# Fitting a nanobody to a DUF4242 domain

A lysine on a helix stood out in this site on a bacterial DUF4242 domain-containing protein, because the nanobody met it with packing, hydrogen bonds and a salt bridge together. All structures here were predicted, and all effects on binding were computed from them rather than measured.

Target sequence: MPKFLTFHCEPEKTWEKLEEAYKQLAKETTAVWIRTYYQREKGRRICEWDAPSEESIIVIFKRMCITWEEILSVEEILPMRWR

Starting nanobody: QVQLVESGGGLAKPGGSLRLSCVATGTLVSKNIVGWYRQAPGKDRELVAEIFSDGYILYADSVKGRFTISRDDAKNAVYLQMSDLKSEDTAVYYCNIQRLPRKDGRIRGISYWGQGTRVTVSS

In silico complex, binder last:
Amino acid sequence: MPKFLTFHCEPEKTWEKLEEAYKQLAKETTAVWIRTYYQREKGRRICEWDAPSEESIIVIFKRMCITWEEILSVEEILPMRWR
Amino acid sequence: QVQLVESGGGLAKPGGSLRLSCVATGTLVSKNIVGWYRQAPGKDRELVAEIFSDGYILYADSVKGRFTISRDDAKNAVYLQMSDLKSEDTAVYYCNIQRLPRKDGRIRGISYWGQGTRVTVSS
């Protein structure tokens, strides 16, 4: 399944709103949220997804009123491949 | 250059119906995310309905079961059939096309907007 990184800057969003979103993101099955790296002081997030397409992720963002800046199509390279 | 021409707005009574139309030039509705947003006085612009490039349709919860979005690829047009109108549907309705150009492995959305068509629902 293709892997994407999504980039967000939402400094006005409260933790309560983010937590509500995460609870719903964890239930999605078509585009699977893997994890988020959160820079709290700036309200910036990088989210990792396994999904069939970038549009499948954008559906979720539109449903949940999440804004996004950029999506990268990426490959994962893990050090365990050489251990 | 992408241009969007909206029509079909107007005055309706509660329970009434209206059909909005949007004709696009400069890009294909079938290749992009296309849909309708609305903005009521004093409120932020909000999603009403969208059709994704693969045909998936998303509605705002507030309009589910009352509004129907459709696309005519031959006419390069997007429609919003509004039924069972309520006073809270009063807003300016905007046609939107969102392109997802991929450059250097990066995807950034570019939105194009129509001028808006006013819908007023009052008794």
């Amino acid at each position: 399944m293709p892997k994407f990184l999504t980039f967000h800057c939402e400094p006005e969003k409260t933790w309560e709103k983010l937590e509500e979103a995460y609870k719903q993101l964890a239930k999605e099955t078509t585009a699977v949220w893997i994890r988020t790296y959160y820079q709290r002081e700036k309200g910036r997030r990088i989210c990792e997804w396994d999904a069939p397409s970038e549009e499948s992720i954008i559906v979720i963002f539109k449903r949940m009123c999440i804004t996004w800046e950029e999506i990268l199509s990426v490959e994962e390279i893990l050090p365990m491949r050489w251990r | 250059q992408v241009q969007l021409v909206e029509s079909g707005g107007g005055l309706a009574k509660p329970g009434g119906s209206l059909r909005l139309s949007c004709v696009a030039t400069g890009t294909l509705v079938s290749k992009n995310i296309v849909g309708w947003y609305r903005q009521a006085p004093g409120k932020d612009r909000e999603l009403v309905a969208e059709i994704f490039s693969d045909g998936y349709i998303l509605y705002a919860d507030s309009v589910k079961g009352r509004f129907t979005i459709s696309r005519d690829d031959a006419k390069n047009a997007v429609y919003l059939q509004m039924s069972d109108l309520k006073s809270e549907d009063t807003a300016v309705y905007y046609c939107n096309i969102q392109r997802l150009p991929r450059k250097d492995g990066r995807i950034r959305g570019i939105s194009y907007w129509g001028q808006g068509t006013r819908v007023t629902v009052s008794s």

Numbering runs sequentially along each chain and follows no antibody scheme. In the starting design, target Lys62 formed a salt bridge with binder Glu50 and hydrogen bonds with binder Tyr37 and Gln98. The binder's CDR2 loop covered the same helix, with Phe52 lying across target Glu55, Ile58, Val59 and Lys62. Its CDR3 loop reached a strand, where Ile107 paired backbones with target Ile71, while Arg106 and Arg108 formed salt bridges with target Glu70.

## 1. Ile107 to Tyr

Changing binder Ile107 to Tyr was predicted to hurt binding severely. Besides pairing with the strand, the isoleucine had rested against target Glu54 and Ile71. The mutant could not be placed reliably, so crowding by the larger ring is only an inference. The starting design was retained.

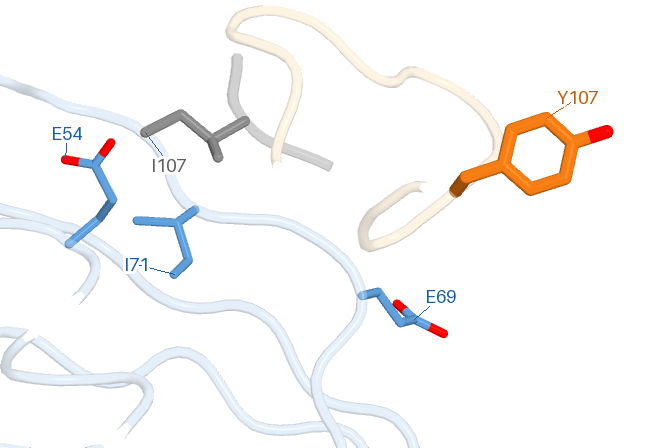
Ile107 to Tyr, laid onto the earlier pose, with the old side chain gray, the new one orange and target Glu54, Glu69 and Ile71 blue. Throughout, dashed lines are the polar contacts of just the one model drawn; the description keeps to bonds found in a majority of the models.

## 2. Leu28 to Ile and Gly109 to Phe

With binder Leu28 changed to Ile and Gly109 to Phe, predicted engagement faded sharply. Leu28, in CDR1, had made no consistent contact, and Gly109, in CDR3, had only grazed target Trp68. No dependable complex emerged to explain the loss, and neither change was kept.

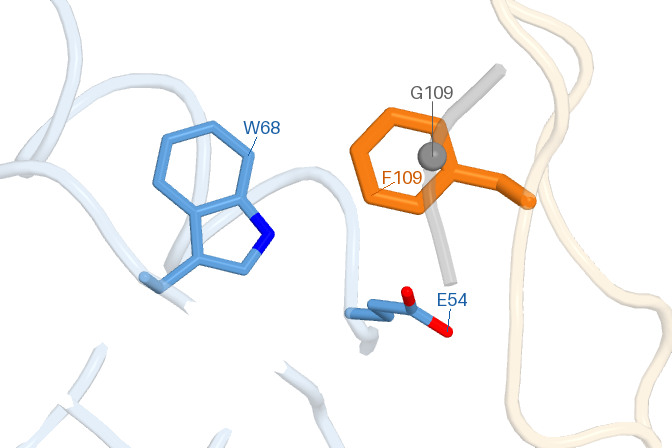
Gly109 to Phe, with target Glu54 and Trp68.

## 3. Asp54 to Glu

With Asp54 changed to Glu, the binder was predicted to hold the target more firmly. The CDR2 aspartate had sat near the like charge of target Glu55. Glutamate did too, but it also packed against that residue, made a backbone hydrogen bond with it, and hydrogen-bonded to target Ser53. The extra methylene probably supplied the reach.

Binder Tyr56 gained packing against target Glu55 and Ser56, while binder Ile33 and Leu100 lost theirs against Glu55. This mutant became the best design so far.

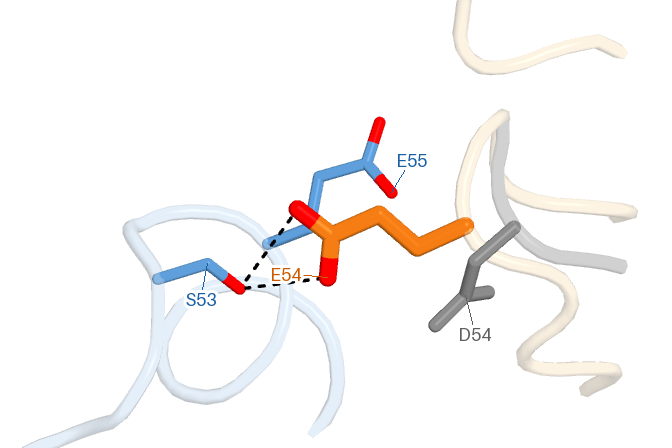
Asp54 to Glu, with target Ser53 and Glu55.

## 4. Gly105 to Ser

Modelled binding was impaired by changing binder Gly105 to Ser. The glycine had brushed target Ile71, Leu72 and Ser73, whereas serine found no stable partner. The binder shifted, losing hydrogen bonds from its Tyr37 to target Lys62 and from its Ser53 to target Glu55. Glycine, which was retained, may allow a backbone shape that suits CDR3.

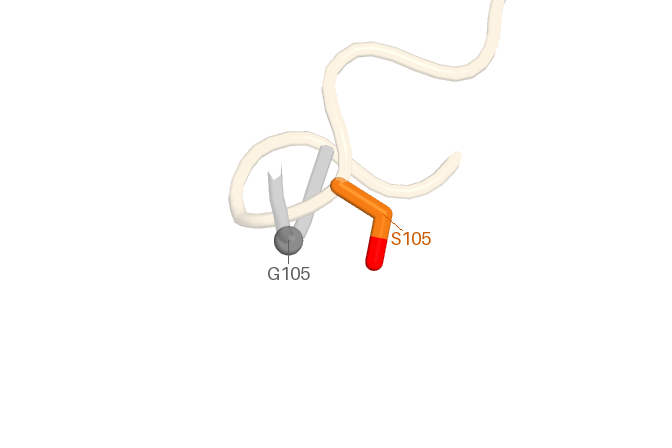
Gly105 to Ser, with the old binder laid onto the new pose.

## 5. Ser53 to Gly and Gly109 to Asp

As a result of changing binder Ser53 to Gly and Gly109 to Asp, predicted affinity fell. Without its hydroxyl, position 53 kept only its backbone hydrogen bond to target Glu55, and Asp109 made no lasting contact. The pose moved, separating binder Tyr37 from target Lys62 and binder Leu100 from target Ile58 and Trp68. Either change could have been responsible, and both were dropped.

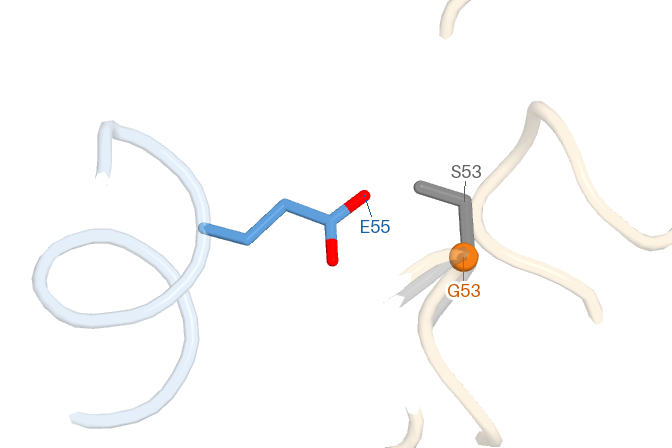
Ser53 to Gly, with target Glu55.

## 6. Asp104 to Gly

Binder Asp104 to Gly was computed to be an affinity-reducing change. Neither residue held a steady contact, yet binder Ile33 and Tyr37 let go of target Lys62, and binder Leu100 left target Trp68. The effect was presumably indirect, and the aspartate stayed.

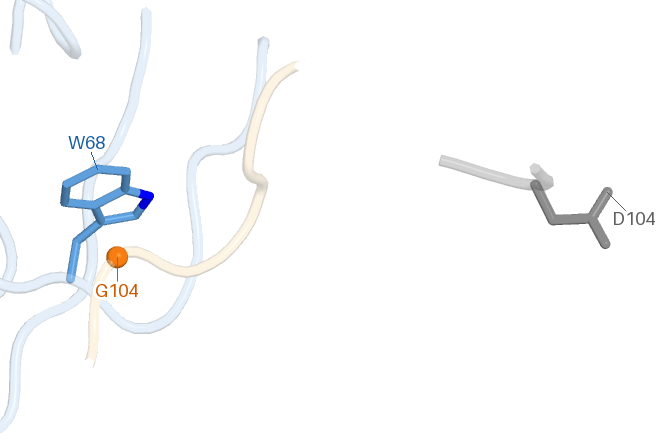
Asp104 to Gly, with target Trp68 and the old binder laid onto the new pose.

## 7. Arg106 to Tyr

The binder's Arg106 to Tyr change hurt predicted binding badly. Arginine had packed against target Glu70 and Leu72 and paired with the glutamate's charge. Tyrosine kept only the Glu70 packing, and binder Ile33, Ser53 and Leu100 lost contacts along the target helix. A long, positive side chain seemed to suit this acidic strand, and arginine remained.

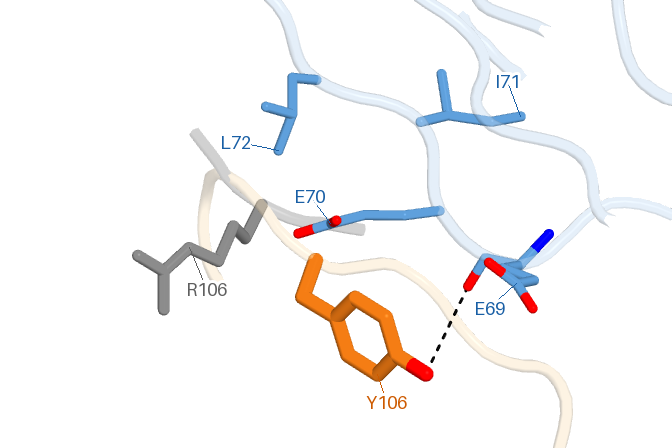
Arg106 to Tyr, with target Glu69, Glu70, Ile71 and Leu72.

## 8. Gln98 to Glu and Lys103 to Ser

Modelled engagement faded when binder Gln98 became Glu and Lys103 became Ser. In CDR3, Glu98 replaced a hydrogen bond to target Lys62 with a salt bridge, and Ser103 skimmed target Ile71 and Leu72 where lysine had made no regular contact. However, the binder shifted, and its Tyr37, Ser53 and Leu100 lost contacts with target Lys62, Glu55 and Trp68, respectively. Those losses may have outweighed the new bridge, and the pair was discarded.

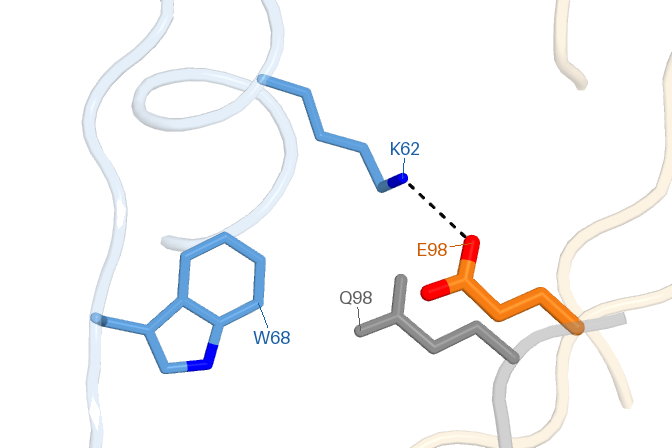
Gln98 to Glu, with target Lys62 and Trp68.

## 9. Glu54 to Tyr and Ile107 to Asp

With its Glu54 changed to Tyr and Ile107 to Asp, the binder was expected to hold the target far less firmly. The old residues had gripped target Ser53 and Glu55 from CDR2, and target Glu54 and Ile71 from CDR3. The mutant had no trustworthy pose and was set aside. Repulsion between binder Asp107 and target Glu54 was plausible, but the changes could not be separated.

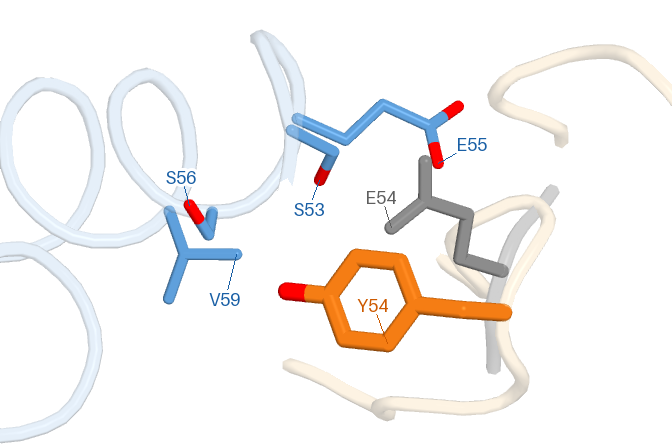
Binder Glu54 to Tyr, with target Ser53, Glu55, Ser56 and Val59.

## 10. Pro101 to Leu and Arg102 to Lys

Predicted binding was improved by changing binder Pro101 to Leu and Arg102 to Lys. Position 101 had no persistent contact before or after, lysine preserved arginine's salt bridge to target Glu54, and binder Ile33 stopped packing against target Lys62. These contacts did not explain the gain, although CDR3 may have settled differently. Both changes were carried into the new best design so far.

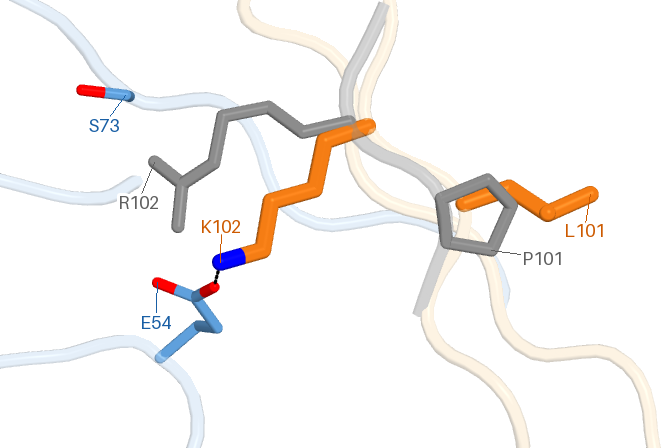
Pro101 to Leu and Arg102 to Lys, with target Glu54 and Ser73.

## 11. Gly105 to Leu and Gly109 to Met

On changing binder Gly105 to Leu and Gly109 to Met, much predicted affinity was lost. In the best design so far, Gly105 made a backbone-to-backbone hydrogen bond with target Ser73, but leucine merely brushed target Ile71 and Leu72. Met109 packed against target Ile58 and Trp68, while binder Leu100 lost Trp68. The new packing apparently could not compensate, and both glycines stayed.

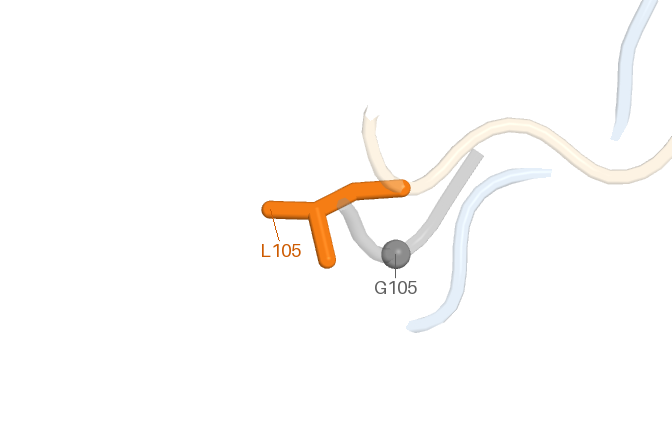
The binder's Gly105 to Leu change.

## 12. Gln98 to Glu

Alone, binder Gln98 to Glu was an affinity-neutral change in the prediction. The hydrogen bond to target Lys62 again became a salt bridge. Since binder Glu50 already paired with that lysine, another negative charge perhaps added little. Glutamine was kept.

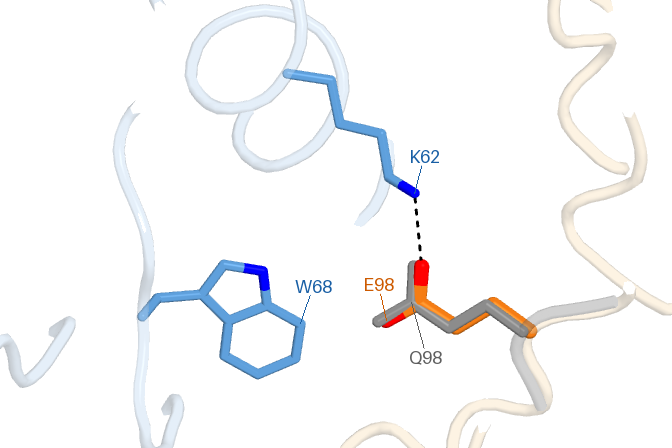
Gln98 to Glu, with target Lys62 and Trp68.

## 13. Lys103 to Ser and Asp104 to Gly

Changing binder Lys103 to Ser and Asp104 to Gly was about neutral for modelled binding. Neither CDR3 position engaged the target consistently before or after, which probably explained the tolerance. The changes were not adopted.

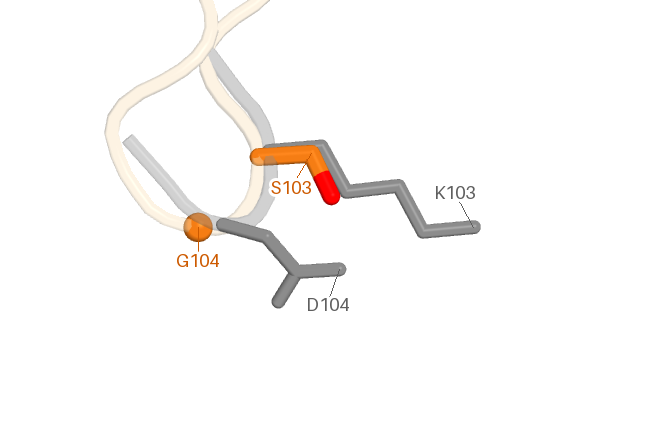
The binder's Lys103 to Ser and Asp104 to Gly changes.

## 14. Asp104 to Gly

With only binder Asp104 changed to Gly, predicted engagement remained steady. The position still lacked a stable partner, and aspartate was retained. The same change had been unfavorable before binder Leu101 and Lys102 arrived, suggesting that its effect depended on the surrounding loop.

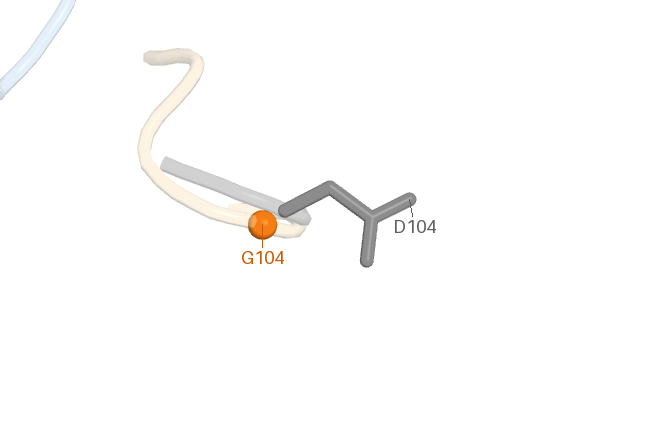
The binder's Asp104 to Gly change.

## 15. Ser53 to Asp and Tyr56 to Arg

With its Ser53 changed to Asp and Tyr56 to Arg, the binder held the target less firmly in the model. Asp53 traded hydrogen bonds to target Glu55 for a likely charge repulsion. Arg56 lay against target Val59, whereas tyrosine had covered Glu55 and Ser56. Binder Glu54 also lost its hydrogen bonds, and binder Leu58 left target Lys62. Neither change went forward.

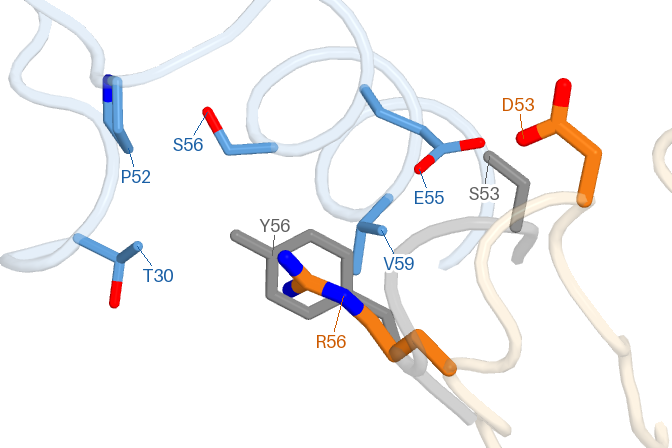
Ser53 to Asp and Tyr56 to Arg, with target Thr30, Pro52, Glu55, Ser56 and Val59.

## 16. Ile107 to Phe

Computed binding was greatly impaired by changing binder Ile107 to Phe. The new residue kept the packing against target Glu54 and Ile71 and the backbone pairing, but binder Lys102 lost its salt bridge to target Glu54. Like tyrosine, phenylalanine may have been too bulky here, and isoleucine stayed.

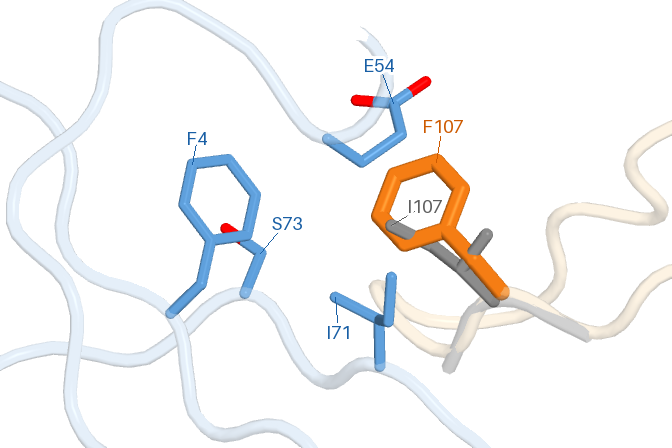
Ile107 to Phe, with target Phe4, Glu54, Ile71 and Ser73.

## 17. Leu28 to Ile and Ile33 to Phe

As a result of changing binder Leu28 to Ile and Ile33 to Phe, expected affinity declined. Position 28 remained without a regular partner. Phe33 packed against target Glu55, Ile58 and Lys62, which isoleucine had only grazed, but binder Glu54 lost its hydrogen bonds and binder Tyr56 left target Glu55. CDR1 seemed to gain at CDR2's expense, and the pair was dropped.

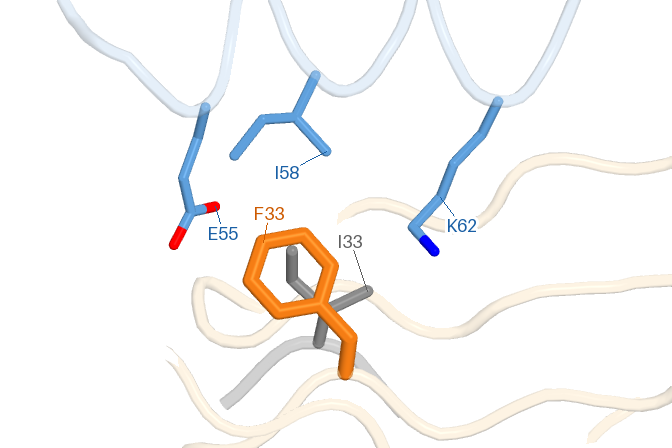
Ile33 to Phe, with target Glu55, Ile58 and Lys62.

## 18. Tyr56 to Leu and Ile107 to Phe

Together, binder Tyr56 to Leu and Ile107 to Phe were predicted to be strongly affinity-reducing. Leu56 gave up packing against target Glu55 and Ser56 and scarcely reached Val59. Phe107 kept isoleucine's contacts, but the bridge from binder Lys102 to target Glu54 broke again. Phe107 alone had already caused a large loss, so leucine's share was unclear. Neither was kept.

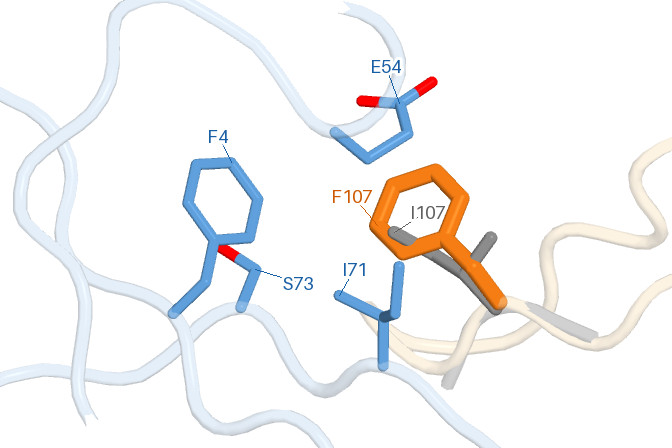
Ile107 to Phe, with target Phe4, Glu54, Ile71 and Ser73.

## What this target wants from a binder

The best design overall was mutant 10, carrying Asp54 to Glu, Pro101 to Leu and Arg102 to Lys. Its predicted binding was far better than the start's, with moderate confidence in the modelled interface.

Final nanobody: QVQLVESGGGLAKPGGSLRLSCVATGTLVSKNIVGWYRQAPGKDRELVAEIFSEGYILYADSVKGRFTISRDDAKNAVYLQMSDLKSEDTAVYYCNIQRLLKKDGRIRGISYWGQGTRVTVSS

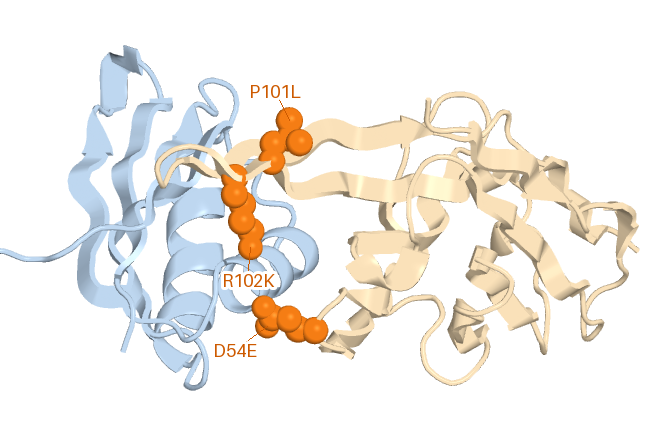
The final complex, with the target pale blue, the binder pale orange and side chains that differ from the start as orange spheres.

On the helix, the predictions favored surrounding target Lys62 with binder Tyr37, an acidic Glu50 and either Gln or Glu at 98, supported by hydrophobic Phe52 and Leu58. Of these positions, only 98 was varied. Around target Glu55, they favored a small hydroxyl at binder 53, glutamate's reach at 54 and tyrosine at 56.

Along the strand, they favored binder Gly105 and Ile107 for backbone pairing, with a positive Arg106 against target Glu70. A positive residue at binder 102 paired with target Glu54, while binder Leu100 covered target Ile58 and Trp68.

The predictions argued against aromatic rings at binder 106 or 107 and against side chains at 105. Replacing binder Ser53 or Gly109, or enlarging Ile33, also fared poorly, though only paired changes tested these. New contacts brought no predicted benefit when they came at the cost of established hydrogen bonds.